Student: The target is PTS lactose/cellobiose transporter subunit IIA from an unclassified Faecalibacterium: MTEEMESILCELISAAGAARSSYIGAIQAAKTGQGDPAALMAEGDKYFEQAHDFHHDLLTKEGEGESQPVTLFAVHVEDQMMCAETFRILAQEFIDLYQSRDKK

The starting nanobody, numbered sequentially along its chain, is: QVQLVETGGGLVQAGGSLRLSCATSGFIEDTLMSGWYRQAPGKERELVASITFSGTTNYADSVKGRFTISRDNAKNTISLEMNSLKPDDTAVYYCNIIDWWGNGLDNWGQGTQVTVSS

Computed backbone of the complex, before any changes:
């Protein structure tokens, strides 16, 4: 793995982790009534877009024939990207659920 | 959550040197990446230098050749050696660590002020 590829993967997983943390924060804000769930979802979406941009760079390089060996680190990074996407979807569902509980 | 304590800041004349140190409550050896960020008044926090789990370093263009990041696994510290300081380097400096799951960008210490006089 080249130093350039390693750096892109490190940036990708950092952005994915930040997105996940923001989405979890949105769930907690809805759960406790403290904070702004929508603002935290928007913050998560900002980081998720950054992760997608780095991921697109990787896919572009692979499509141009700049193949690299599949490493455990690269697979781990892809897993964390998928985790962030899953939390994006689930966080909105949890927000909706908590807000429906507050209606009477 | 990992605690981060930055030290080594101060007032220095242009052309001078400083060495920043970051103590962490977590094990640096078990982290994906460590870095130094800085934030000047009215500006966004920006990455200054990083060092990955494999020892790969990256630097902002504005500091290349002048700053050096290092880590000491035994002392559990991250350091930033700053040489040839310029007034534009004036900022609060923060260290940060990213774990293997990408967590860390929501966790910051108080930072250390660096002021470079002309």

Tutor: Every structure and outcome here is a computed prediction, with no lab measurement behind it.

Student: Take the binder's tryptophan 101 to aspartate, in CDR3. The ring lies against the target's His76 and Gln80, and the backbone hydrogen-bonds to Arg20. Stronger binder, weaker binder, or no change?

Tutor: Stronger, the prediction says, so this becomes the parent. Asp101 keeps the backbone bond and hydrogen-bonds to His76. Shedding the bulky ring may matter more than gaining that bond.

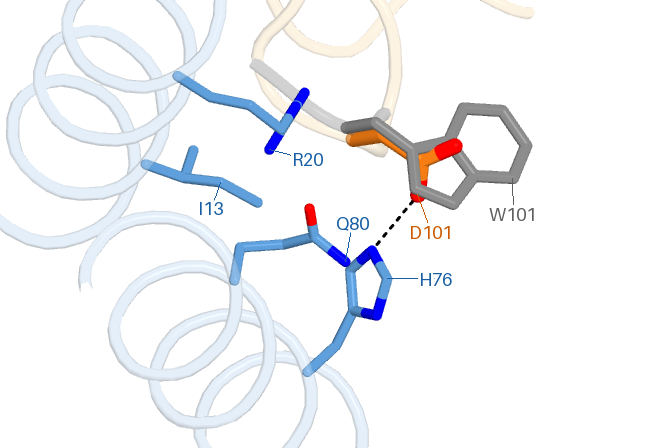
Tryptophan 101 to aspartate near target Arg20, His76 and Gln80, with the old side chain gray, the new orange and target residues blue. Here and below, any dashes link polar atoms that lie close in one sampled model; only those that persist from model to model count as bonds in the text.

Student: Next come threonine 56 to histidine, tryptophan 100 to phenylalanine and glycine 102 to tryptophan. Thr56 contacts the target's Glu3 and Glu6, Trp100 its Phe73 and His76, and Gly102 grazes the helix from Ile13 to Arg20. How would engagement change?

Tutor: It is predicted to weaken sharply, and no reliable pose emerges. Tryptophan may not fit at 102, but the edits can't be separated.

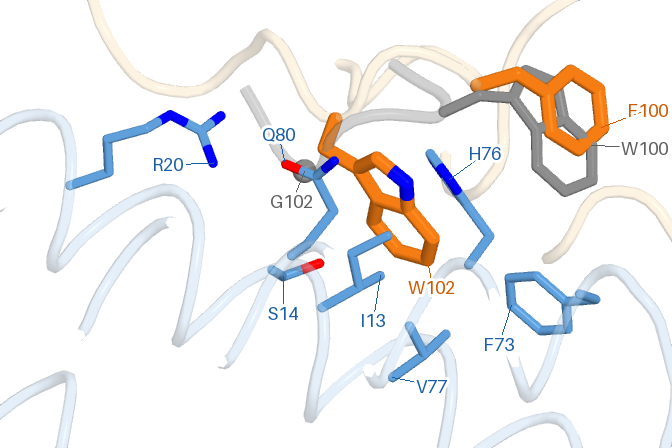
Glycine 102 to tryptophan and tryptophan 100 to phenylalanine, overlaid on the parent's pose near target Ile13, Arg20 and Phe73.

Student: CDR3's Asp106 hydrogen-bonds to the target's Ser21. Would aspartate 106 to asparagine lose grip?

Tutor: No, the modelled grip tightens, and this is the new parent. Asn106 sits against the target's Ala18 and hydrogen-bonds to Ser22 and Glu43. A neutral amide can donate a bond to glutamate, which probably repels aspartate.

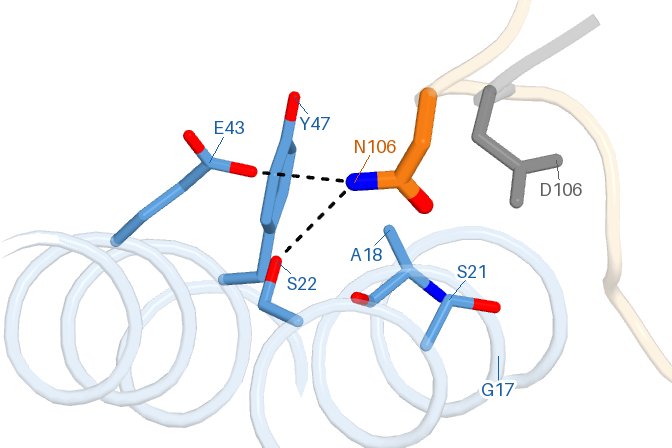
Aspartate 106 to asparagine among target Ala18, Ser21, Ser22 and Glu43.

Student: Aspartate 101 to leucine replaces the side chain bonded to the target's His76. Stronger, weaker or unchanged?

Tutor: About unchanged in the prediction, so Asp101 stays. Leucine keeps only the backbone bond to Arg20, suggesting the His76 bond is dispensable.

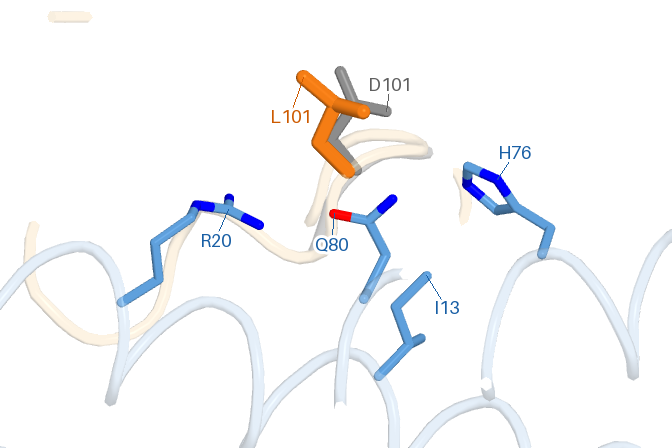
Aspartate 101 to leucine near target Arg20 and His76.

Student: Consider threonine 56 to arginine, asparagine 58 to serine and isoleucine 98 to arginine. The old residues meet the target's Glu3 and Glu6, Ser7, and Ser14, respectively. What happens to engagement?

Tutor: Predicted engagement falls steeply. Arg56 forms a salt bridge with Glu6 and Arg98 hydrogen-bonds to Ser14, but Ser58 makes no lasting contact. The binder's Met33, Thr52 and Phe53 all leave the target's Cys10, which may outweigh the new bonds.

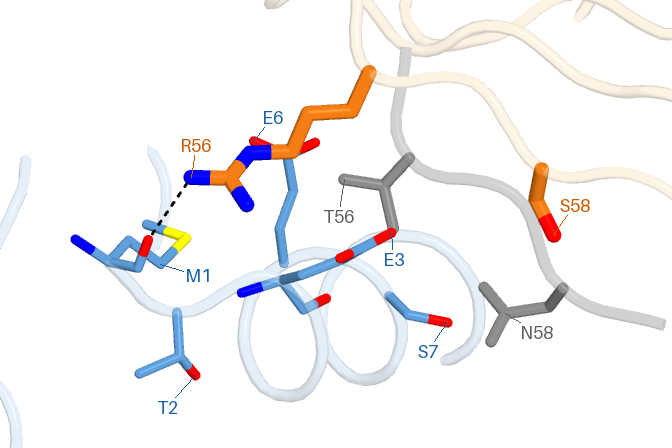
Threonine 56 to arginine and asparagine 58 to serine near target Glu3, Glu6 and Ser7.

Student: CDR3's Leu105 rests on the target's Ser14, Ala18 and Tyr47. Would leucine 105 to valine loosen the grip?

Tutor: Yes, it is expected to loosen. Valine no longer reaches Tyr47, and the binder's Asn106 trades its Ala18, Ser22 and Glu43 contacts for a bond to Tyr47. Leucine's length probably helps seat its neighbor.

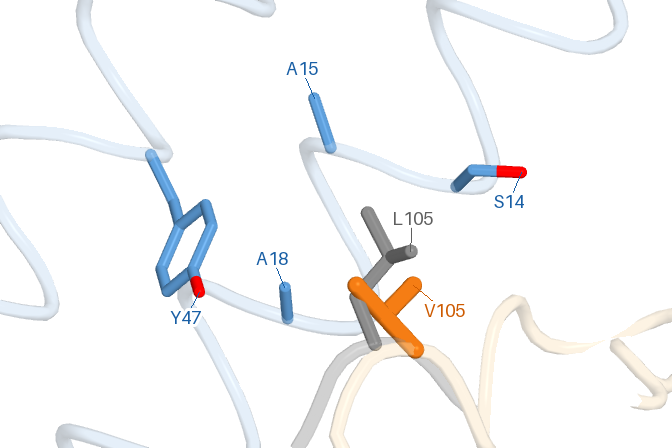
Leucine 105 to valine beside target Ser14, Ala18 and Tyr47.

Student: Where does asparagine 106 to tyrosine fall: stronger, weaker or unchanged? The amide touches the target's Ala18 and bonds to Ser22 and Glu43.

Tutor: Much weaker, by prediction. Tyrosine just leans on the target's Ser21, and the binder's Phe53 loses contact with Phe73. The ring seems too large for the amide's polar niche.

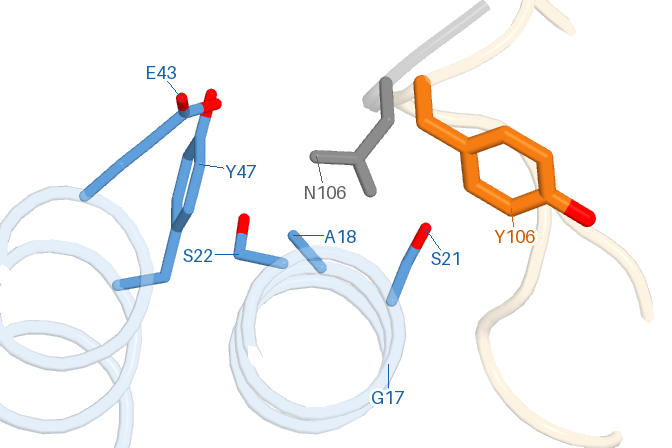
Asparagine 106 to tyrosine near target Ser21, Ser22 and Glu43.

Student: In CDR1, Met33 touches the target's Cys10. How does methionine 33 to tyrosine affect engagement?

Tutor: Computed engagement stays about level, and the parent keeps methionine. Tyrosine holds Cys10 and adds a hydrogen bond to Glu11, but the binder's Asp101 loses His76 and Leu105 loses Ser14. Gains and losses may cancel.

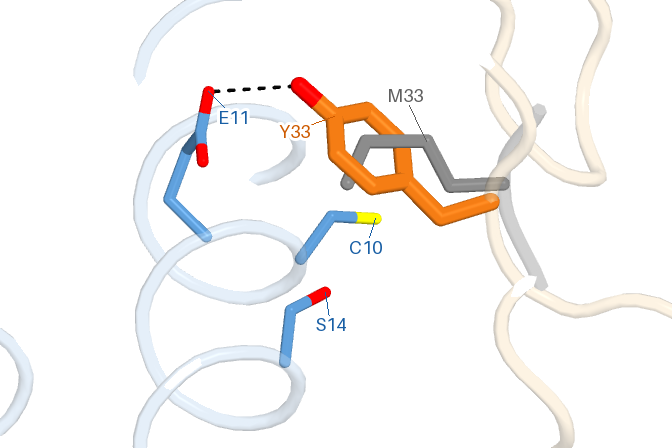
Methionine 33 to tyrosine beside target Cys10 and Glu11.

Student: CDR3's Asn103 hydrogen-bonds to the target's Arg20. Does asparagine 103 to histidine cost grip?

Tutor: Yes, the predicted grip slackens. Histidine bonds to Arg20, Ser21 and the Gly17 backbone, while the binder's Asp101 loses its seemingly dispensable His76 bond. These contacts don't explain the decline.

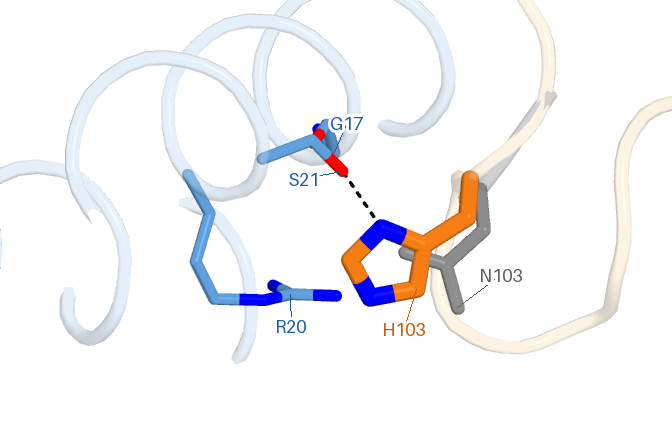
Asparagine 103 to histidine beside target Gly17, Arg20 and Ser21.

Student: Now combine aspartate 101 to tryptophan, leucine 105 to asparagine and asparagine 106 to aspartate. In the parent, 101 bonds to the target's Arg20 and His76, 105 covers Ser14, Ala18 and Tyr47, and 106 meets Ala18, Ser22 and Glu43. Stronger, weaker or the same?

Tutor: Predicted to be far weaker. Trp101 lies on His76, Asn105 bonds to Ser14 but misses Tyr47, and Asp106 holds nothing consistently. Both earlier gains are reversed, so Asn105 can't take the blame alone.

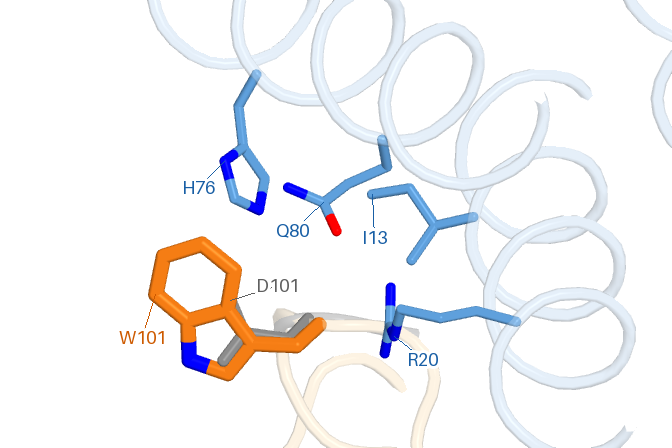
Aspartate 101 to tryptophan near target Arg20, His76 and Gln80.

Student: What would aspartate 101 to methionine do to engagement, given aspartate's bond to the target's His76?

Tutor: Little, in the prediction, and the parent stands. Methionine touches the target's Gln80 and keeps the backbone bond to Arg20, while the binder's Asn103 adds a bond to Ser21. The site seems to accept varied side chains smaller than tryptophan.

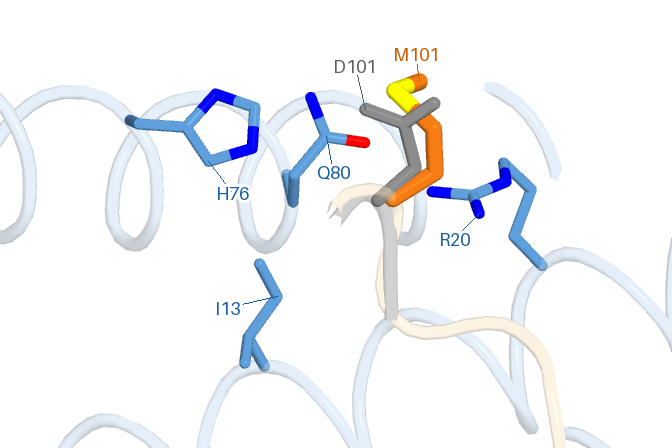
Aspartate 101 to methionine near target Arg20 and Gln80.

Student: Take threonine 52 to tyrosine, threonine 56 to phenylalanine and leucine 105 to proline. Both CDR2 threonines hydrogen-bond to the target's Glu6, and Leu105 spans Ser14, Ala18 and Tyr47. Would the grip loosen?

Tutor: Yes, the modelled grip loosens greatly. Both threonine bonds to Glu6 vanish, though Tyr52 bonds to Glu11. Pro105 has no stable contact, and the binder's Asn58 releases Ser7. Disrupting both CDR2 and CDR3 is the likely cost.

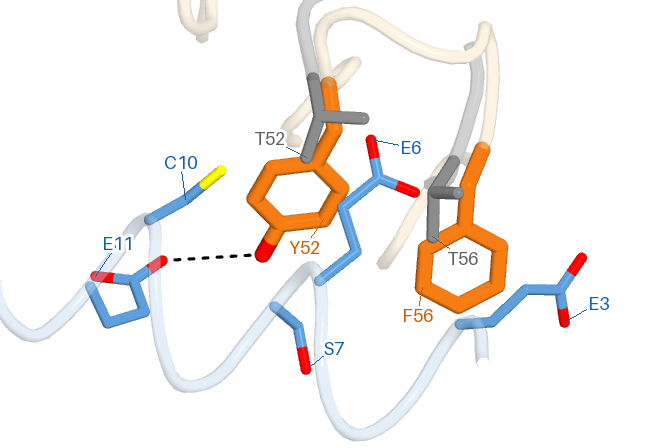
Threonine 52 to tyrosine and threonine 56 to phenylalanine near target Glu3, Glu6 and Glu11.

Student: How would you sort threonine 52 to tryptophan, tryptophan 100 to isoleucine and asparagine 106 to phenylalanine? The old residues contact the target's Glu6 and Cys10, Phe73 and His76, and Ala18, Ser22 and Glu43, respectively.

Tutor: As a far weaker predicted binder, with no trustworthy pose. Phe106 echoes the unfavorable tyrosine there, but any of these edits could contribute.

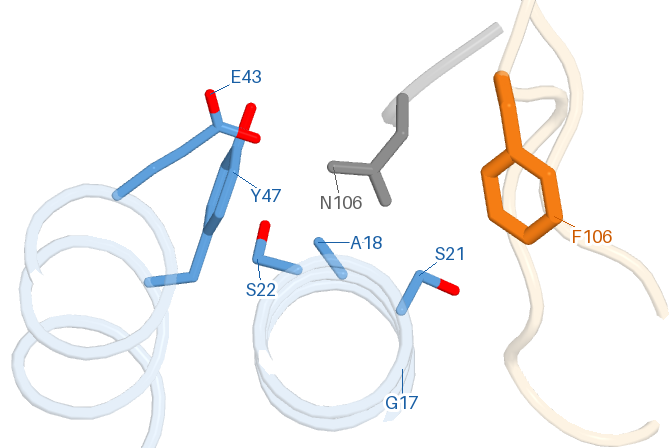
Asparagine 106 to phenylalanine, overlaid on the parent's pose near target Ala18, Ser22 and Glu43.

Student: Next are leucine 32 to valine, phenylalanine 53 to tyrosine and aspartate 101 to leucine. Leu32 and Phe53 both touch the target's Cys10 and Phe73, Phe53 also meets Glu6, and Asp101 bonds to Arg20 and His76. How does engagement respond?

Tutor: It is predicted to strengthen, and all three edits enter the parent. Val32 lies against Ile13 and Phe73, while Tyr53 keeps the ring's contacts and adds a hydrogen bond to Glu6. Leu101, which keeps only the Arg20 bond, made little difference alone, so the gain probably comes from 32, 53 or the combination.

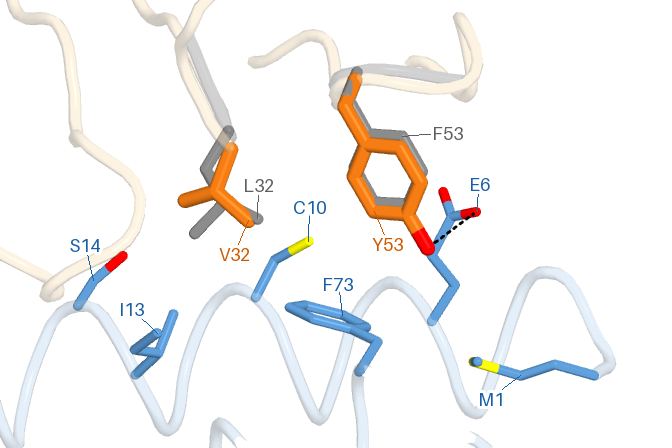
Phenylalanine 53 to tyrosine and leucine 32 to valine near target Glu6, Cys10, Ile13 and Phe73.

Student: Would threonine 52 to leucine, tyrosine 53 to aspartate and glycine 102 to tyrosine lose grip? Thr52 and Tyr53 bond to the target's Glu6 and touch Cys10, and Gly102 skims the helix around Gly17.

Tutor: Yes, the predicted loss is large, and the binder shifts position. Leu52 moves to the target's Phe73, Tyr102 reaches Cys83, and Asp53 finds no steady partner. Repulsion from Glu6 and crowding at 102 are both plausible.

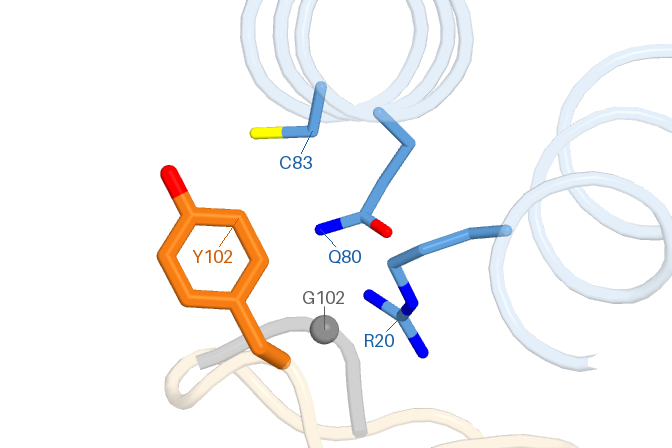
Glycine 102 to tyrosine near target Arg20, Gln80 and Cys83, with the parent overlaid on the new pose.

Student: And glycine 102 to aspartate alone? The glycine only brushes the target's Ile13, Ser14, Gly17, Ala18 and Arg20. Stronger, weaker or unchanged?

Tutor: Far weaker in the prediction, with no dependable pose. Glycine probably lets the loop lie close to the helix, or bend as other residues can't. That also fits the mutants with tryptophan or tyrosine there.

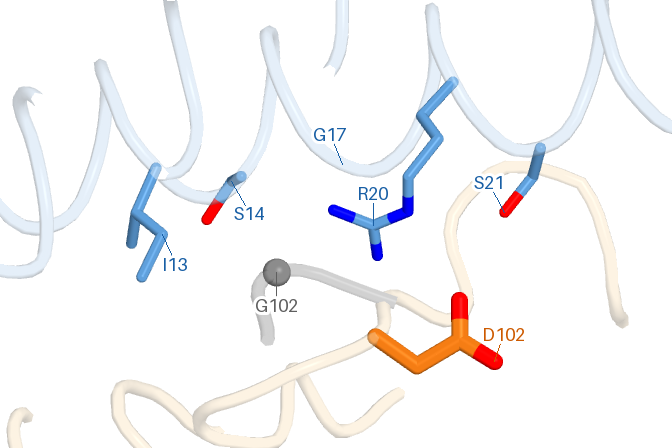
Glycine 102 to aspartate, overlaid on the parent's pose near target Ser14, Gly17 and Arg20.

Student: Which design comes out best?

Tutor: The one carrying Val32, Tyr53, Leu101 and Asn106, predicted to bind far better than the start, with a confidently modelled interface: QVQLVETGGGLVQAGGSLRLSCATSGFIEDTVMSGWYRQAPGKERELVASITYSGTTNYADSVKGRFTISRDNAKNTISLEMNSLKPDDTAVYYCNIIDWLGNGLNNWGQGTQVTVSS

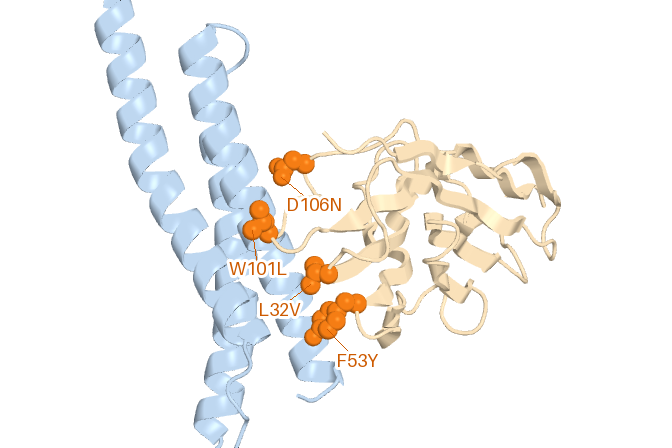
The final complex, with the target pale blue, the binder pale orange and side chains that differ from the start as orange spheres.

Student: What does this target want from a binder?

Tutor: The predictions favor hydroxyls around the target's Glu6, supplied by Thr52, Tyr53, Ser54 and Thr56, with Asn58 bonding to Ser7. The target's Cys10, Ile13 and Phe73 take nonpolar cover from Val32, Met33, Tyr53 and Trp100, though several of these positions were never edited alone.

In CDR3 they favor glycine at 102, asparagine at 103 for the target's Arg20, leucine at 105 to reach Tyr47, and a small neutral amide at 106 for Ser22 and Glu43. Position 101 bonds to Arg20 through its backbone and accepts aspartate, leucine or methionine.

They disfavor tryptophan at 101, a side chain at 102, a shorter residue at 105, and an acid or aromatic ring at 106. Extra hydrogen bonds alone are no promise of better predicted binding.